Scientist: What surface does this antibody Fv cover on the RCK C-terminal domain of the Methanocaldococcus jannaschii TrkA potassium uptake protein homolog?

The target is LDLAIVGRGEAEILEFIIPEKAKVVNKKIKELGRPQDYLIIAIYDGDELKIPSGDTELKSGDRVLVLVKKDAADAIRKMFLE

The starting design is VH: QVQLVQSGAEVKKPGASVKVSCKASGYDFRLYFMHWVRQAPGQGLEWMGRILSLVNYIKYAPRLQDRVTMTRDTSTSTVYMELSSLRSEDTAVYYCARPGNKNKYYWGQGTTVTVSS VL: DVVMTQSPLSLPVTLGQPASISCKSSQSLLLSNGGNFLNWFQQRPGQSPRRLIYWRSGQYSGVPDRFSGSGSGTDFTLKISRVEAEDVGVYYCMQDGVESDTFGQGTRLEIK

Folding the sequences together gives this model.
Amino acid sequence: LDLAIVGRGEAEILEFIIPEKAKVVNKKIKELGRPQDYLIIAIYDGDELKIPSGDTELKSGDRVLVLVKKDAADAIRKMFLE
Amino acid sequence: QVQLVQSGAEVKKPGASVKVSCKASGYDFRLYFMHWVRQAPGQGLEWMGRILSLVNYIKYAPRLQDRVTMTRDTSTSTVYMELSSLRSEDTAVYYCARPGNKNKYYWGQGTTVTVSS
Amino acid sequence: DVVMTQSPLSLPVTLGQPASISCKSSQSLLLSNGGNFLNWFQQRPGQSPRRLIYWRSGQYSGVPDRFSGSGSGTDFTLKISRVEAEDVGVYYCMQDGVESDTFGQGTRLEIK
């Protein structure tokens, strides 16, 4: 997944604020499912940038920007928010 | 050292547009949100929106989204805010701003836009 | 949008006395670490605003120490333990816990 598909209308950028009780809280990015459907662009802990890597843990209150394929957007939204 | 330098004051007629620039230095401006906030004379602060220049991701305040456009030029580290269909109530000081770590919050010097007949 | 409501809107105080400003949000700003998506800004006359309180980590990081925050969820208070002349200005709460940031209306603090 790369940024070129945003220019072709095949992907979109979603912004999530990780909820307190989201299942992804305290999980490392490499532990999440559906790795072919999205790319985490950036994570902000408040105003502090965290460069995403497989070892980065997602925390409640993190602001996450995610590039997703349009046909996976609903599933990915659920993965980060529920 | 983070610095945000804005374009100069503007006087406009109702119905015109204004485009305010904000040149960033001292950091990689592509990686951090730049916000726009305005303040009418004697009034409070109003958030207008933010842009992440790296991927051109923009969120506008719902009240303004039909009239505001934010753009950037990564080669000059500059963001722009354009407000169209100006009204007298758009008379304000317009600030660009970048949140920092903890209590740090970096502001441009402000750009006064006056809309008068 | 999340609505931020401040009271009082005008706050005359005596030098050296404490002062309190209330801010209420239309929805919870609480984080699991005990912090909140809440900020307090001070704007002195003729100046750009500055952030006094950033409360997302569950810690107050105020400048100077006489400023502190309390509350949680939807109800918040900015406290000044001893008001000084340089504290004159307008104080804003602001939430950044959703996609759109919003400010309170502001509280004008004046020395009486």

Colleague: Mostly strands, where hydrophobic I13, I17, I41, Y44, L49 and L65 lie among charged E15, R63 and loop residue D47. Target residues take no prefix; H: and L: mark the binder's heavy and light chains, each numbered sequentially. Structures and verdicts here are computed predictions, not measurements. Each mutant is compared with the template, the best design so far.

Scientist: How would you describe the impact of H:V55I with H:P99N on binding?

Colleague: Negative, the predictions say. H:I55 in CDR-H2 still touches L3, I13 and I41, and H:N99 in CDR-H3 still meets D47. However, D47 loses its salt bridge to framework residue L:R51, which may outweigh new backbone hydrogen bonds elsewhere.

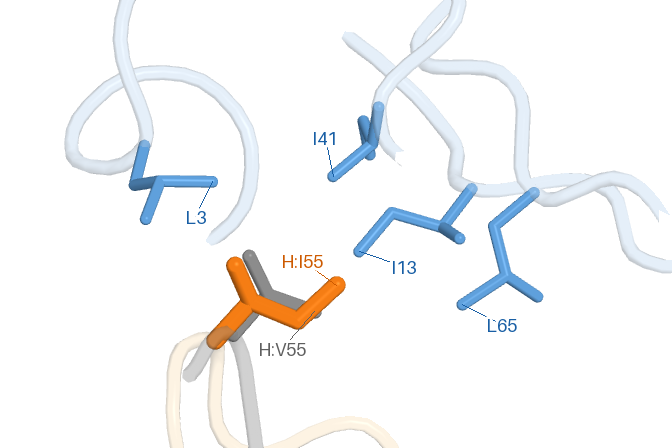
H:V55I beside L3, I13, I41 and L65, with the old side chain gray, the new orange and target residues blue. These views use one predicted model apiece and draw its polar contacts as dashes; the text follows the consensus of the predictions, so the two can differ.

Scientist: Compared with the template, does H:Y32W improve binding?

Colleague: No, predicted binding declines. The larger CDR-H1 ring rests against E48 instead of L49. Losing that hydrophobic partner seems costly, even though L:R56 gains a salt bridge with D45.

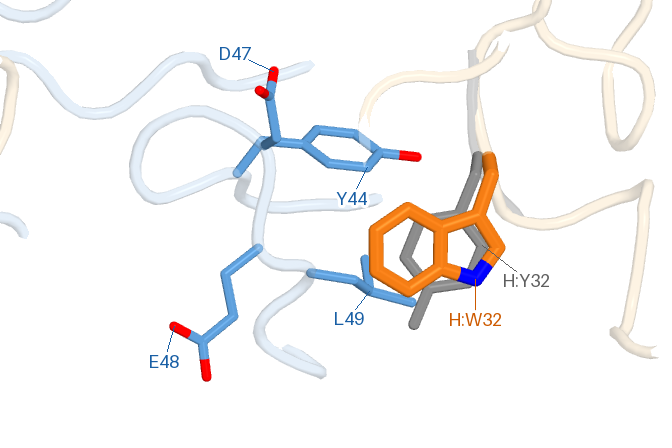
H:Y32W with Y44, D47, E48 and L49.

Scientist: Does L:E99W weaken or strengthen binding?

Colleague: It greatly weakens predicted binding. The CDR-L3 glutamate only grazes E15, I17 and R63. The tryptophan mutant cannot be placed reliably on the target, so contacts don't explain the drop.

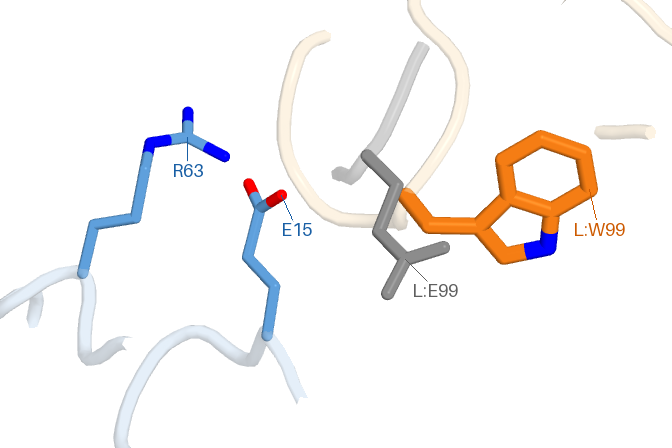
L:E99W with E15 and R63.

Scientist: What impact does L:S32Y have?

Colleague: A negative one, as modelled. In CDR-L1, tyrosine adds P19 to serine's contact with E20, but H:Y57 loses its packing against E15, and L:F37 against G61. The bulk may unsettle the wider fit.

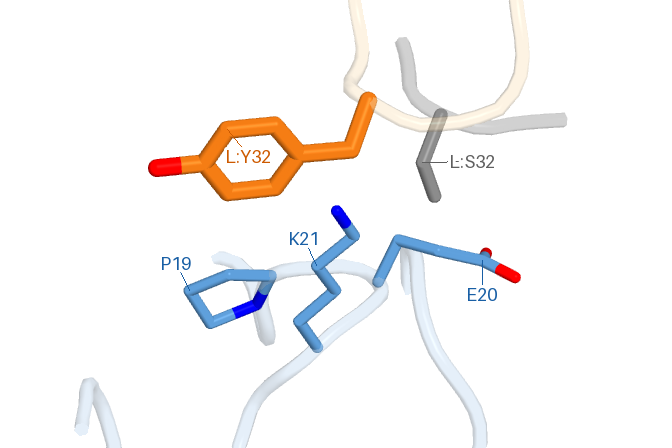
L:S32Y near P19, E20 and K21, with the old binder overlaid on the new pose.

Scientist: Does L:N33P with L:G58N improve on the template?

Colleague: No, predicted binding is on a par. Proline reaches I17, I18 and P19, where asparagine has no lasting contact, while position L:58 in CDR-L2 stays unengaged. Contacts from L:S32 to E20 and L:F37 to G61 disappear, perhaps cancelling the gains.

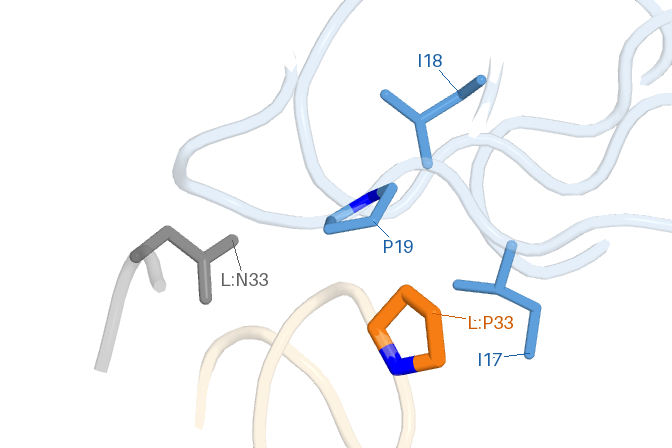
L:N33P near I17, I18 and P19, with the old binder overlaid on the new pose.

Scientist: Is binding weaker or stronger with L:D96N?

Colleague: Stronger, by prediction, and this mutant becomes the template. The CDR-L3 aspartate sits near D47, another negative charge. Asparagine keeps the backbone hydrogen bond to R63 while presumably relieving that repulsion. L:S32 also gains a backbone hydrogen bond to E20.

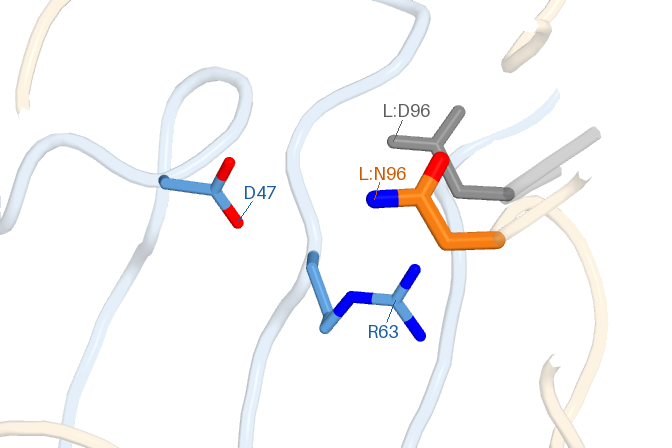
L:D96N with D47 and R63.

Scientist: How would you describe the effect of L:L31V?

Colleague: Slightly positive in the predictions, so it carries forward. The CDR-L1 leucine only brushes G61, valine has no consistent partner, and L:S32 loses its hydrogen bond to E20. These contacts leave the small gain unexplained.

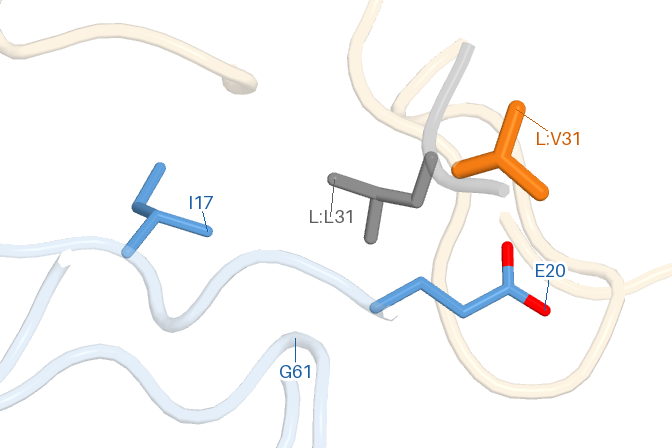
L:L31V with I17, E20 and G61.

Scientist: Does the H:Y57F mutant bind better than the template?

Colleague: No, predicted binding probably declines. The CDR-H2 ring still lies against I13, E15 and L65, but without its hydroxyl it cannot hydrogen-bond to E15. H:F33 also loses touch with L65. Either loss could matter.

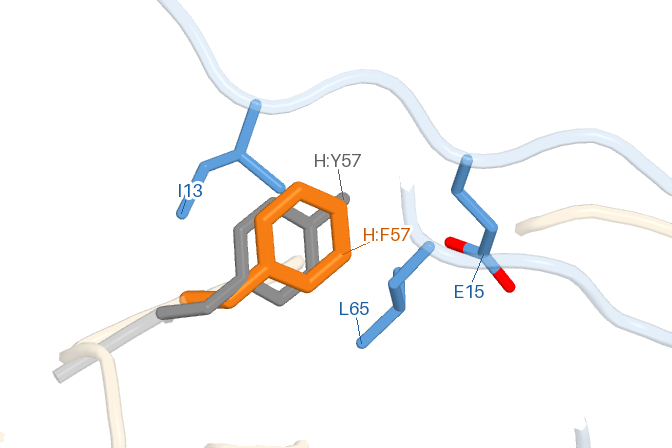
H:Y57F with I13, E15 and L65.

Scientist: Do L:V31L and L:F37L together weaken or strengthen binding?

Colleague: They strengthen modelled binding, giving a new template. In CDR-L1, L:L37 keeps phenylalanine's contact with I17, while the restored L:L31 takes over G61. In CDR-L3, L:G97 gains a backbone hydrogen bond to R63, and L:V98 meets E15 and I17. Only L:F37L separates this mutant from the earlier L:D96N template, suggesting that removing the ring lets CDR-L3 settle closer.

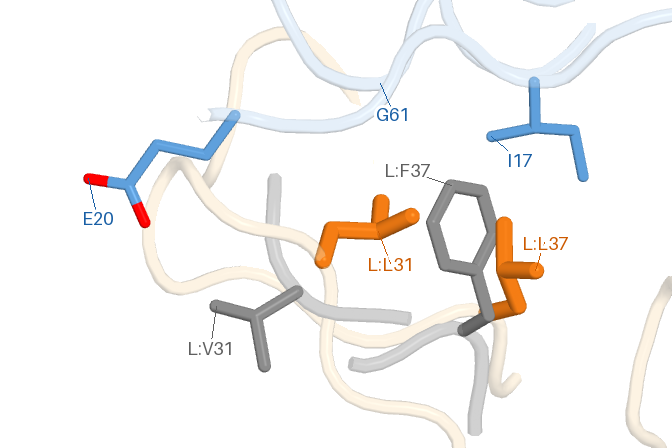
L:F37L and L:V31L with I17, E20 and G61.

Scientist: What is the impact of H:Y32H with H:P99H?

Colleague: Negligible, according to the predictions, so the template stays. H:H99 keeps proline's contact with D47 and adds a hydrogen bond, but H:H32 hardly reaches L49, and L:L37 leaves I17. A polar gain may be offsetting lost hydrophobic packing.

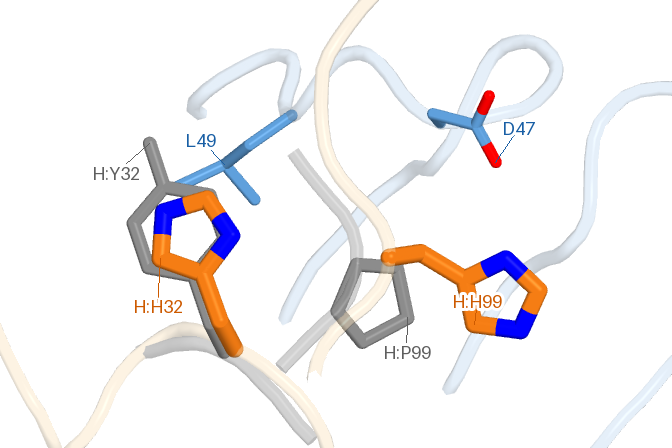
H:P99H and H:Y32H with D47 and L49.

Scientist: Against the template, does L:V98K improve binding?

Colleague: No, predicted binding falls sharply. Valine nestles against E15 and I17, whereas lysine merely skims I17 and R63, and the L:G97 hydrogen bond to R63 goes. A long, positive side chain seems ill suited beside an isoleucine and an arginine.

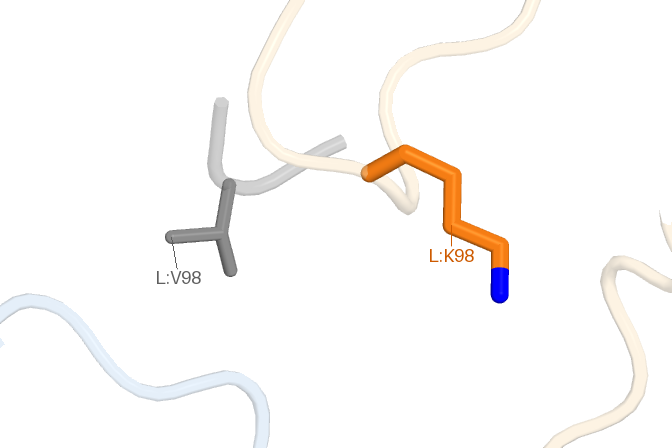
L:V98K, with the old binder overlaid on the new pose and no target residue near enough to draw.

Scientist: Does L:G97L weaken or strengthen binding?

Colleague: It weakens computed binding. The backbone hydrogen bond to R63 survives and the heavy chain even gains contacts, so these offer no explanation. Possibly the loop needs glycine's backbone freedom.

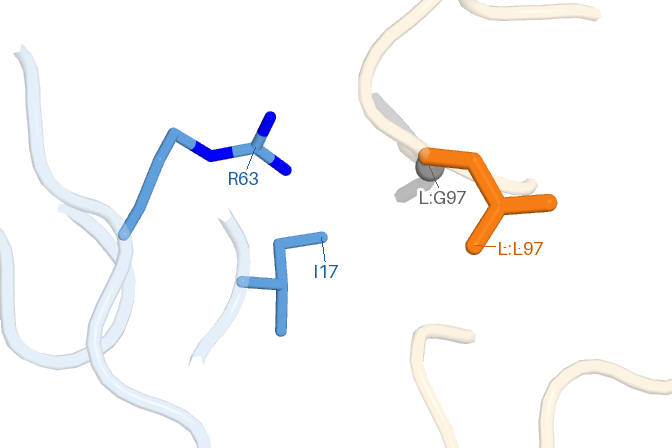
L:G97L with I17 and R63.

Scientist: How does L:R56A affect binding?

Colleague: Negatively, as predicted. The CDR-L2 arginine leans on D45, and alanine finds no stable partner. L:G97 also loses its bond to R63, although L:N33 gains bonds to the P19 and E20 backbone. A long, positive side chain plausibly suits this acidic edge.

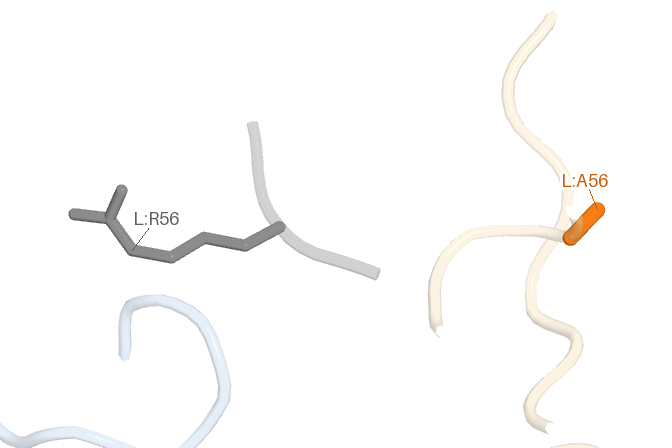
L:R56A, with the old binder overlaid on the new pose and no target residue within drawing range.

Scientist: Does L:L31V improve binding on the current template?

Colleague: Yes, predicted binding improves, and the change is kept. Valine retains leucine's contact with G61, adds I17 and forms a backbone-to-backbone hydrogen bond with E20. L:S32 shifts from E20 to S60, and L:V98 adds F16. The same change helps only slightly alongside L:F37, so the smaller L:L37 may let valine engage.

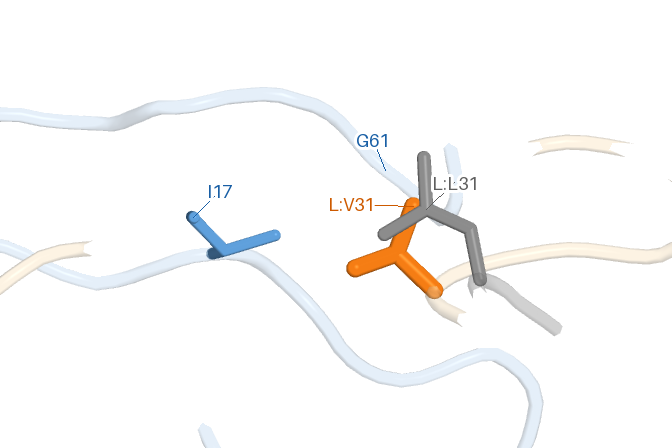
L:L31V with I17 and G61.

Scientist: Does H:F33W make binding weaker or stronger?

Colleague: Neither; predicted binding is steady, and the template stands. Both rings cover Y44 and L65 from CDR-H1, so extra size apparently adds little. Elsewhere, L:V31 trades its backbone bond with E20 for one with G61.

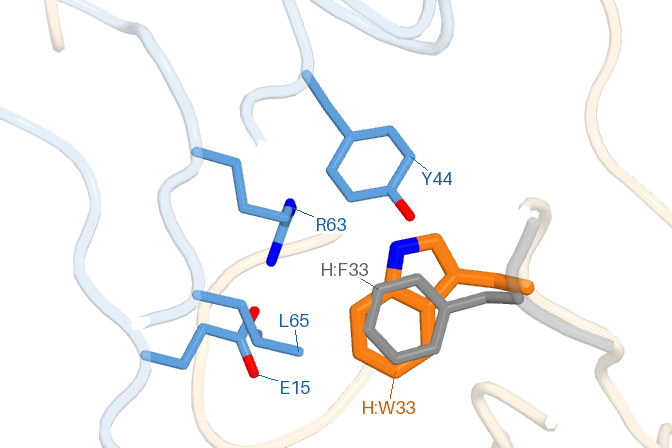
H:F33W with E15, Y44, R63 and L65.

Scientist: Which design is best overall?

Colleague: The one carrying L:L31V, L:F37L and L:D96N. It has a confidently modelled interface and is predicted to bind far better than the start.

Its sequence is VH: QVQLVQSGAEVKKPGASVKVSCKASGYDFRLYFMHWVRQAPGQGLEWMGRILSLVNYIKYAPRLQDRVTMTRDTSTSTVYMELSSLRSEDTAVYYCARPGNKNKYYWGQGTTVTVSS VL: DVVMTQSPLSLPVTLGQPASISCKSSQSLLVSNGGNLLNWFQQRPGQSPRRLIYWRSGQYSGVPDRFSGSGSGTDFTLKISRVEAEDVGVYYCMQNGVESDTFGQGTRLEIK

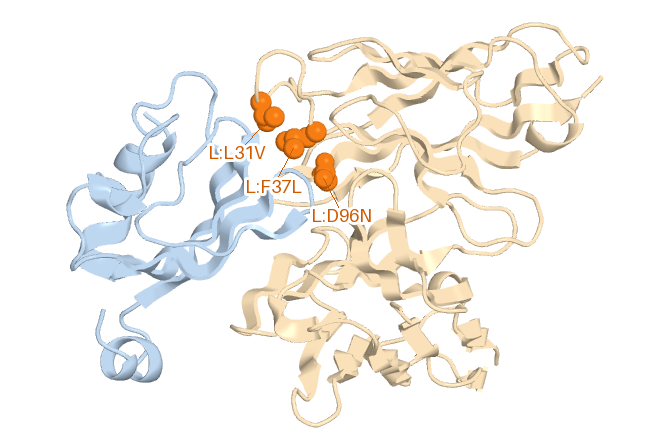
The final complex, with the target pale blue, the binder pale orange and side chains that differ from the start as orange spheres.

Scientist: So what does this target want from a binder?

Colleague: On the heavy chain, the predictions favor aromatic cover for the hydrophobic strands: H:Y32 on L49, phenylalanine or tryptophan at H:33 on Y44 and L65, and H:Y57 on I13 and L65, probably with its hydroxyl bonded to E15. H:V55 covers I13 and I41, while salt bridges join H:R50 to E15 and L:R51 to D47.

On the light chain, they favor compact aliphatic residues around I17, namely L:V31, L:L37 and L:V98. Neutral L:N96 and flexible L:G97 make backbone bonds to R63, and L:R56 pairs with D45.

They argue against a negative charge near D47, lysine at L:98, and added bulk at H:32, L:32, L:97 or L:99. New contacts alone are a poor guide, since a change can gain them locally while loosening the fit elsewhere.